# Nanobody design against a YdhG-like domain-containing protein from Chloroflexota

Target sequence: MAEPKTKPTDQPVAEFIDSFSDVQKRQEYWTIYRIMQEVSGAPGQMWGTSIVGFGKYAQTGSDGKTNDWPLIGFSPRKQALTLYLFVQDLPEASSLLANLGKHSVSKGCLYIKRFGDVDLPTLTDLIKVAYQNAVKNHLS

Starting nanobody (VHH), numbered sequentially along the chain: EVQLVESGGGLVQAGESLRLSCAASGSLDNPLLVGWYRQPPGKQREGVAAIYIFGLTGYAESVKGRFAISKANAKNTVYLQMNSLRPEDTAVYYCKVLEGGQTYWGQGTQVTVSS

This is the structural model for those sequences.
């Protein structure tokens, strides 16, 4: 099955997060939700089938159509929690990532297996920096 | 509004322990984050330890195994137990609460660890 195009949906975020049977994982997903909500000042919204996004910006494609994208977000995946922080263009993110603990990075996404593997205060600061950068780059 | 007052700082020798307290004027029942940050001499303020919702705790790598954060909701107080102190732990320690989109900081308490 082709993956749906990433767009906002009407599915309640609580329905999505509370569908996971692992209590520790649900608590981690709600914790990251609260971090991103507090940092962004925006409620989380479902994007596609599995992304919880915070804030949005519009960009116009070459066809003249406007596509919305979240400023930051996360997606629970089988192997890891994916964080959409878009920090590859941000020099201070390298320092925060160096102090974060166990993670991997690929093309702007951050991957964490469990919160016990990371420095949560550093993660919170990284999310704040990522959001501020996204606002500067996309809403100014 | 939450007001935060830290206490328990002081001068200690390396290897000793110290317990910081942070008294809050408001409820600490369900903030997103209640924690401790520190500002070493000549450096930026950095996170040390925090309690998040659901009782999840987080620690800076440099303090794992040595520091323990806890809270007593009935006393509106957050604690930082600091064991096996090192000279690099010398800093002003600040209590922080993040709740409802608002960040509250205390005034800070000095911790100095001599060799």
């Amino acid at each position: 099955m082709a993956e749906p195009k990433t767009k906002p949906t009407d599915q309640p975020v609580a329905e999505f997060i509370d569908s996971f049977s692992d209590v520790q994982k649900r608590q981690e997903y709600w914790t990251i939700y609260r971090i991103m909500q507090e940092v962004s000042g925006a409620p989380g919204q479902m994007w596609g089938t599995s992304i919880v996004g915070f804030g949005k910006y519009a960009q116009t494609g070459s066809d003249g159509k406007t596509n919305d994208w979240p400023l930051i977000g996360f997606s629970p995946r089988k192997q890891a929690l994916t964080l959409y922080l878009f920090v590859q263009d941000l020099p201070e993110a390298s320092s925060l990532l160096a102090n974060l603990g166990k993670h991997s990075v690929s093309k702007g996404c951050l991957y964490i297996k469990r919160f016990g593997d990371v420095d949560l205060p550093t993660l919170t600061d990284l999310i704040k920096v990522a959001y501020q950068n996204a606002v500067k780059n996309h809403l100014s | 509004e939450v007001q935060l007052v830290e206490s328990g700082g002081g001068l200690v020798q390396a290897g000793e322990s110290l317990r910081l307290s942070c008294a809050a004027s408001g409820s600490l029942d369900n903030p997103l984050l209640v924690g401790w940050y520190r500002q070493p001499p000549g450096k930026q303020r950095e996170g040390v330890a925090a309690i998040y919702i659901f009782g999840l705790t987080g620690y800076a790598e440099s303090v794992k195994g040595r520091f323990a954060i806890s809270k007593a909701n009935a006393k509106n107080t957050v604690y930082l137990q600091m064991n096996s102190l090192r000279p690099e732990d010398t800093a002003v320690y600040y209590c922080k609460v993040l709740e409802g989109g608002q960040t509250y900081w205390g005034q800070g308490t000095q911790v100095t660890v001599s060799s």

All structures and binding outcomes here are computed predictions, with no measured affinities behind them.

## The CDR1 and CDR2 face

The first candidate was L32→F + Y52→F. In CDR1, L32 lay against target R34, I35 and E38. In CDR2, Y52 touched target T31, I35 and L120 and hydrogen-bonded to T124 and the L120 backbone. Against the target, the variant was predicted to perform worse than the starting design. It could not be placed reliably. Crowding at 32 or the missing hydroxyl at 52 could have been responsible.

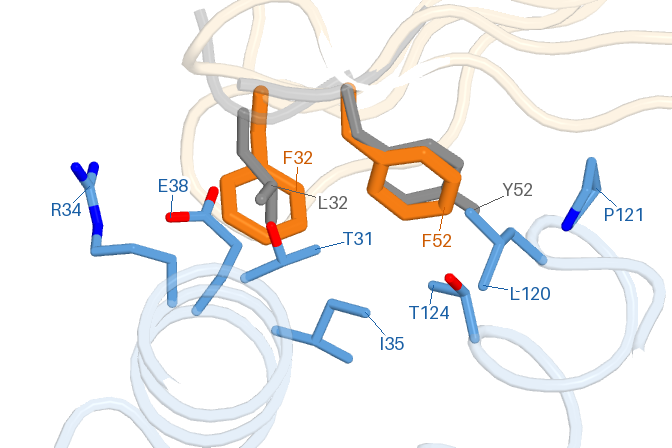
L32→F + Y52→F near target R34, I35, L120 and T124, with old side chains gray, new ones orange and target residues blue. Only one of the repeated predictions is pictured each time, with dashes for its possible hydrogen bonds; the text counts only contacts that most of the models share.

F54→I changed a CDR2 ring that rested on target Q27 and W30. The predicted consequence was weakened binding relative to the start. No dependable binding position emerged, but a branched aliphatic group may cover the target's tryptophan less well than a flat ring does.

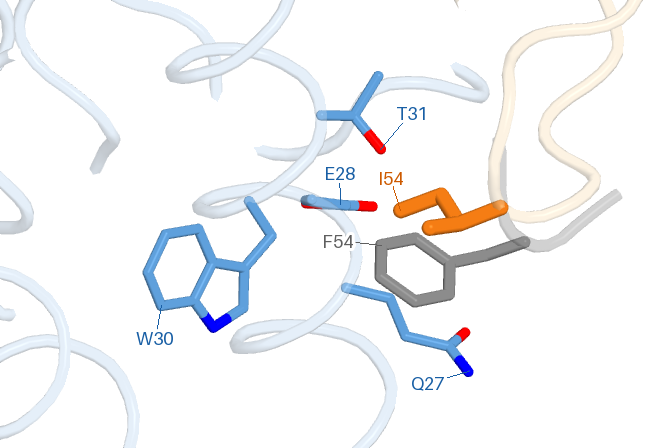
F54→I, overlaid on the earlier pose, near target Q27, E28, W30 and T31.

P31→W + L32→D altered neighbors in CDR1, where P31 only grazed target R34 and L32 met R34, I35 and E38. The predicted call was reduced binding, and the starting design remained the running best. The variant's placement was uncertain. Aspartate may have been unwelcome beside target E38, or replacing proline with a large ring may have disturbed the loop.

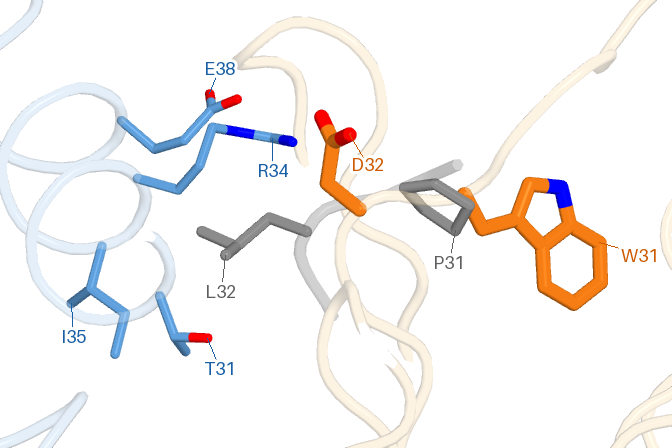
P31→W + L32→D, overlaid on the earlier pose, near target T31, R34, I35 and E38.

L32→V + I53→P paired that same leucine with a CDR2 isoleucine that touched target T31 and R34. For this candidate, predicted binding was much higher, and it became the running best. V32 kept the leucine's partners, while P53 kept only R34. Elsewhere, binder L33 reached target T124, framework Y37 settled against target D125, and binder L98 met target E38. A smaller side chain and a stiffer loop may have let the whole face sit closer, though neither edit could be credited alone.

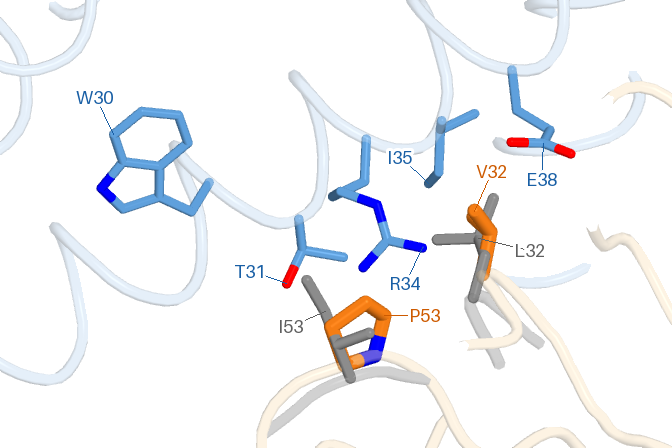
L32→V + I53→P near target W30, T31, R34, I35 and E38.

## The regions facing target L120–D125 and E38

G58→S added a side chain where CDR2 had only brushed target L120 and P121. Were the binder to take it on, the expected result would be a loss of binding, so G58 stayed. The serine touched L120 and hydrogen-bonded to its backbone, but binder Y37 lost both its hydrogen bond and its packing with target D125. The local gain apparently came with a shift that cost more elsewhere.

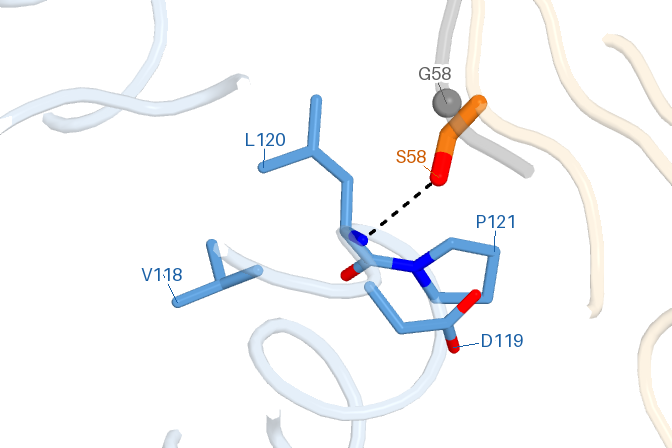
G58→S near target V118, D119, L120 and P121.

L98→F enlarged the CDR3 leucine lying against target E38. On this prediction, the edit would make binding much weaker than the running best. The modelled complex was too uncertain to give contacts. The ring may have been too large or too rigid for the space.

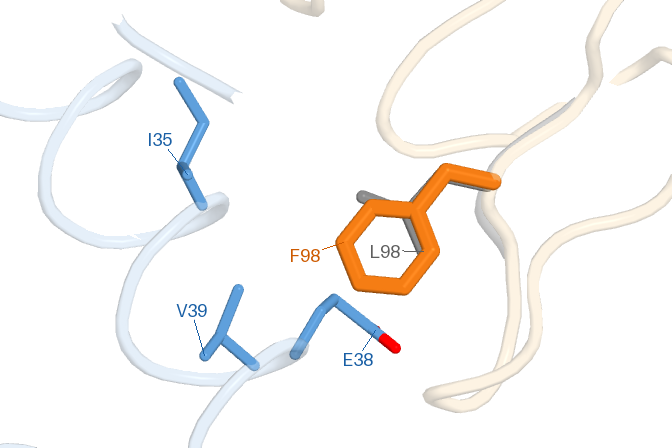
L98→F near target I35, E38 and V39.

L33→F made the same substitution in CDR1, at the leucine touching target T124. The variant was predicted to perform far worse than the running best. It found no trustworthy position on the target. Extra bulk here plausibly held the two surfaces apart.

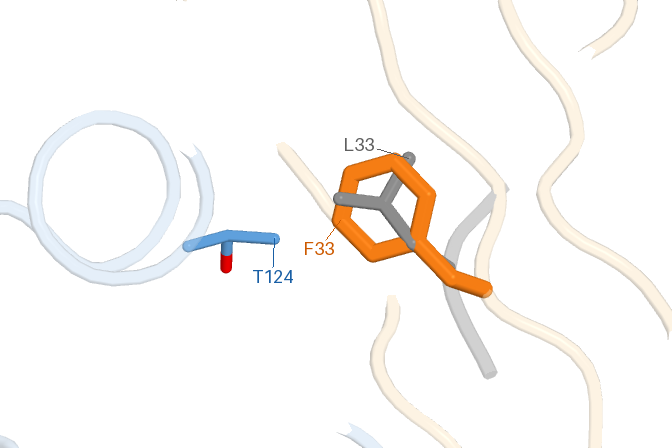
L33→F, overlaid on the earlier pose, near target T124.

L98→I + G100→P changed two CDR3 residues facing target E38, which L98 touched with its side chain and G100 hydrogen-bonded through its backbone. The computed consequence was greatly weakened binding. I98 still touched E38, but P100 lost the hydrogen bond and only skimmed target R34 and E38. Binder V32 also left E38, and binder P53 left R34. Proline has no backbone NH to offer a carboxylate, making it the likelier cause, although the isoleucine was not tested separately.

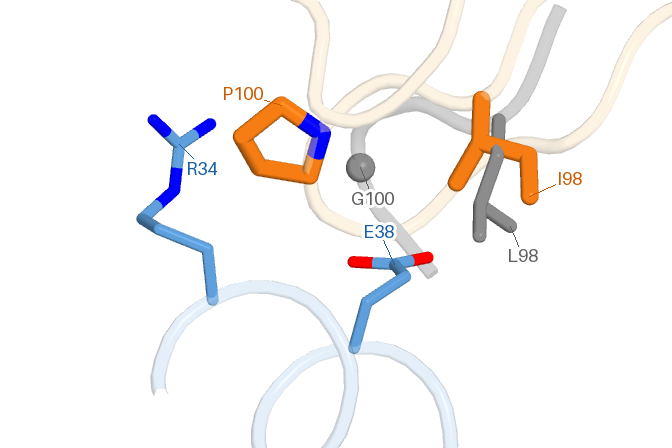
L98→I + G100→P near target R34 and E38.

V32→D put a charge on the CDR1 position nestled against target R34, I35 and E38. The predicted call was sharply reduced binding, and V32 was retained. No reliable complex was obtained. Although R34 offered a positive partner, burying a carboxylate beside nonpolar I35 and acidic E38 probably cost more than it returned. That would also fit the earlier candidate carrying D32.

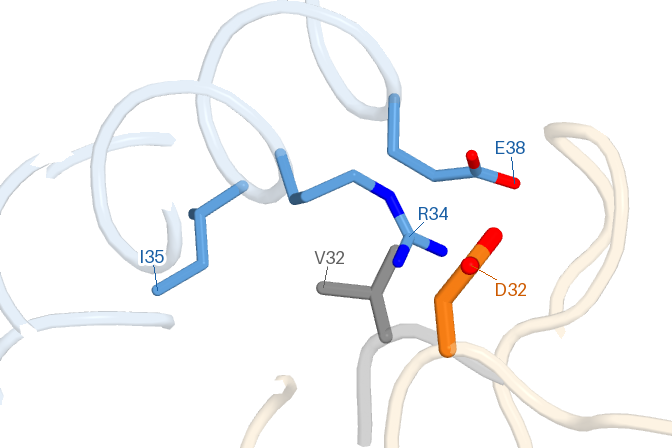
V32→D, overlaid on the earlier pose, near target R34, I35 and E38.

## The rim and the hydrogen-bonding positions

Y59→F + E99→M changed two peripheral residues. Y59 in CDR2 was in marginal contact with target D119 and P121, as was E99 in CDR3 with target E38. For this pair, predicted binding was higher, and both edits were carried into the new running best. F59 and M99 had the same faint contacts, so contacts did not explain the gain. Removing a negative charge near E38 may have eased repulsion, but the two effects were not separated.

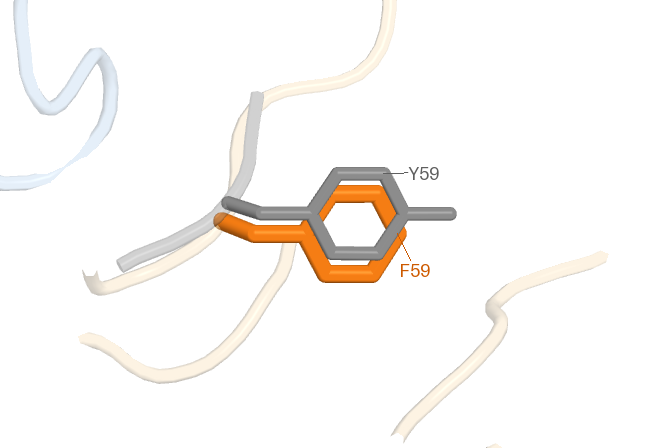
Y59→F, with no target residue close enough to be drawn.

N30→L + G101→K involved both ends of the binder's polar grip on one target helix. N30 in CDR1 hydrogen-bonded to target R34 through side chain and backbone, and the G101 backbone in CDR3 bonded to target E38. Were the binder to adopt both edits, the expected result would be a large loss of binding. Its position on the target was unresolved. Leucine cannot make asparagine's side-chain bond, and lysine, despite a charge complementary to E38, may not have tolerated the glycine's backbone shape.

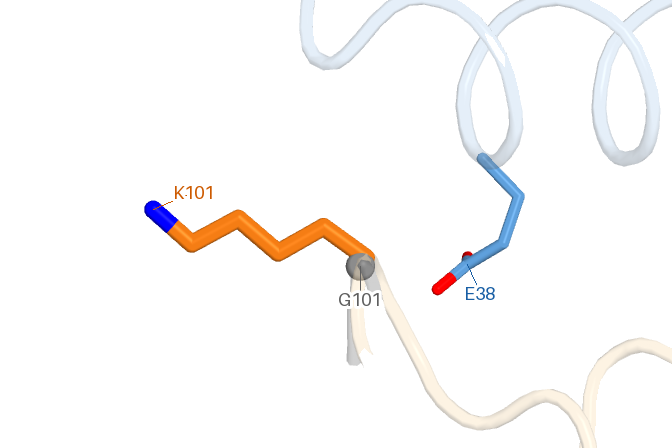
G101→K, overlaid on the earlier pose, near target E38.

Y52→L + P53→A reworked the middle of CDR2. Y52 spanned target T31, I35 and L120 with hydrogen bonds to T124 and the L120 backbone, while P53 rested on target R34. On this prediction, the edits would make binding far weaker than the running best. L52 kept T31 and L120 but lost I35 and both hydrogen bonds. A53 held R34 and added a backbone bond to T31. Binder Y37 and A50 gained contact with target P121, including a bond from Y37 to its backbone. These additions apparently could not offset losing the tyrosine, the proline's rigidity, or both.

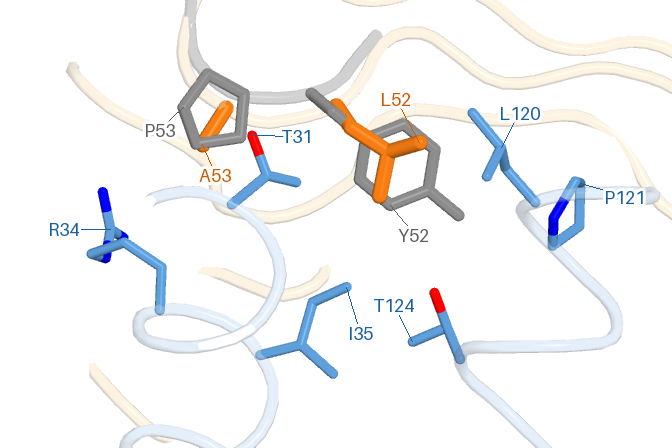
Y52→L + P53→A near target T31, R34, I35, L120, P121 and T124.

L98→F was then tried with F59 and M99 in place, the leucine still lying against target E38. The variant was predicted to perform much worse than the running best. This time the ring was modelled touching both E38 and V39 of the target, so the contacts gave no clear reason for the loss. The same outcome on two backgrounds suggested that phenylalanine fitted poorly here, whatever extra surface it reached.

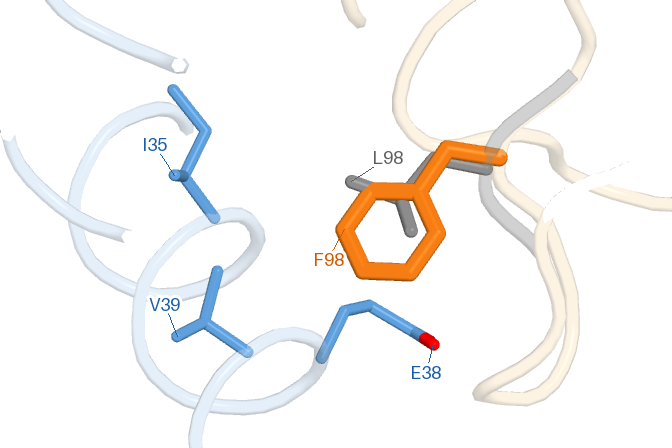
L98→F near target I35, E38 and V39.

N30→S shortened the CDR1 residue whose side chain and backbone both bonded to target R34. The predicted consequence was weakened binding, and N30 was kept. Serine preserved only the backbone bond. Being polar was probably not enough without asparagine's reach, a reading also consistent with the earlier candidate carrying L30.

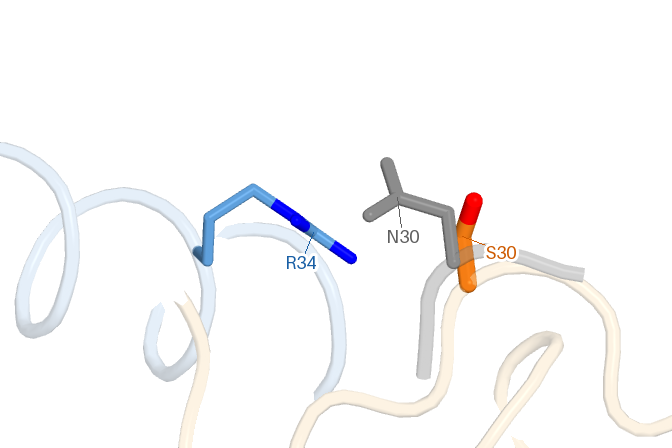
N30→S near target R34.

Y52→F + G101→L removed the hydroxyl from the tyrosine bonded to target T124 and L120, and added a side chain to the glycine bonded to target E38. The predicted call was strongly reduced binding against the running best. The variant could not be positioned with any assurance. Lost hydrogen bonds at 52 and strain at 101 were both plausible causes. Every candidate that changed either position had fared worse, but always with a second edit present.

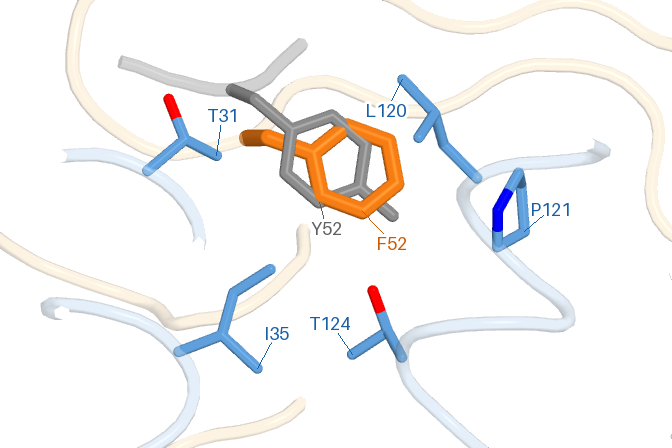
Y52→F, overlaid on the earlier pose, near target T31, I35, L120, P121 and T124.

## CDR2 beside target F115

L56→I rearranged the branching of a CDR2 side chain that, in the running best, leaned on target F115. For this edit, predicted binding was higher, and it was carried forward. I56 kept F115 and also reached target Q27, while binder M99 gained a backbone hydrogen bond to target E38. The new shape may have filled this edge better and slightly adjusted how the binder sat.

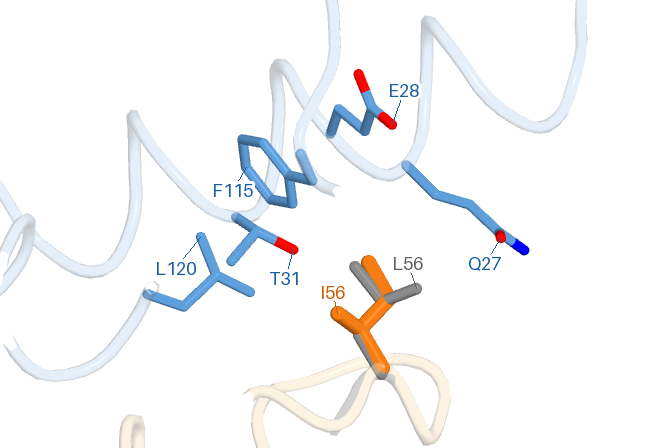
L56→I near target Q27, E28, T31, F115 and L120.

## What this target wants from a binder

That last candidate was the overall best, carrying L32→V + I53→P + L56→I + Y59→F + E99→M. It had a confidently modelled interface and was predicted to bind far better than the start.

Final sequence: EVQLVESGGGLVQAGESLRLSCAASGSLDNPVLVGWYRQPPGKQREGVAAIYPFGITGFAESVKGRFAISKANAKNTVYLQMNSLRPEDTAVYYCKVLMGGQTYWGQGTQVTVSS

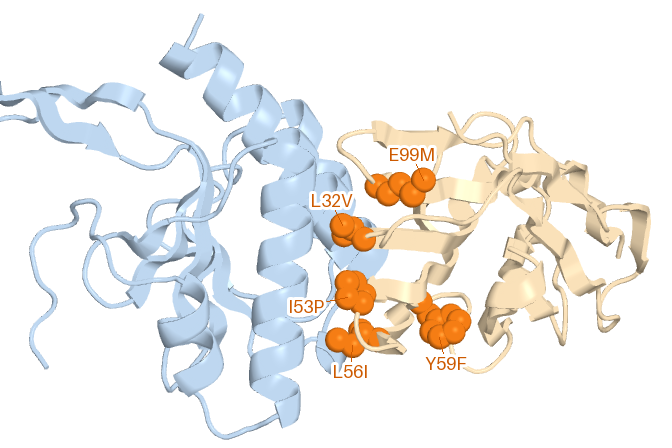
The final complex, with the target pale blue, the binder pale orange and side chains that differ from the start as orange spheres.

The predictions favored a close, mostly nonpolar fit held by well-placed hydrogen bonds. Along the target's Q27–E38 helix, they favored an aromatic ring at binder 54 against W30, asparagine at 30 for R34, and compact V32 and P53, supported only as a pair. Isoleucine at 56 bridged target Q27 and F115. Target E38 was held by the backbone of binder M99, G100 and G101 with L98 alongside, which argued for keeping both glycines. Neutral M99 was favored together with F59 at the rim.

Around target L120–D125, the predictions favored tyrosine at binder 52, its ring on T31, I35 and L120 and its hydroxyl available for hydrogen bonding, with leucine at 33 against T124. In the final model, binder Y37 bonded to target D125 and the P121 backbone, and binder K96 formed a salt bridge with D125, though neither was edited.

The predictions disfavored phenylalanine at binder 33 or 98, aspartate at 32, isoleucine at 54, and serine at 30 or 58. Paired edits also counted against replacing Y52, G100 or G101. A new contact at the edited residue was a poor guide by itself, and the favored designs kept the rest of the interface seated as well.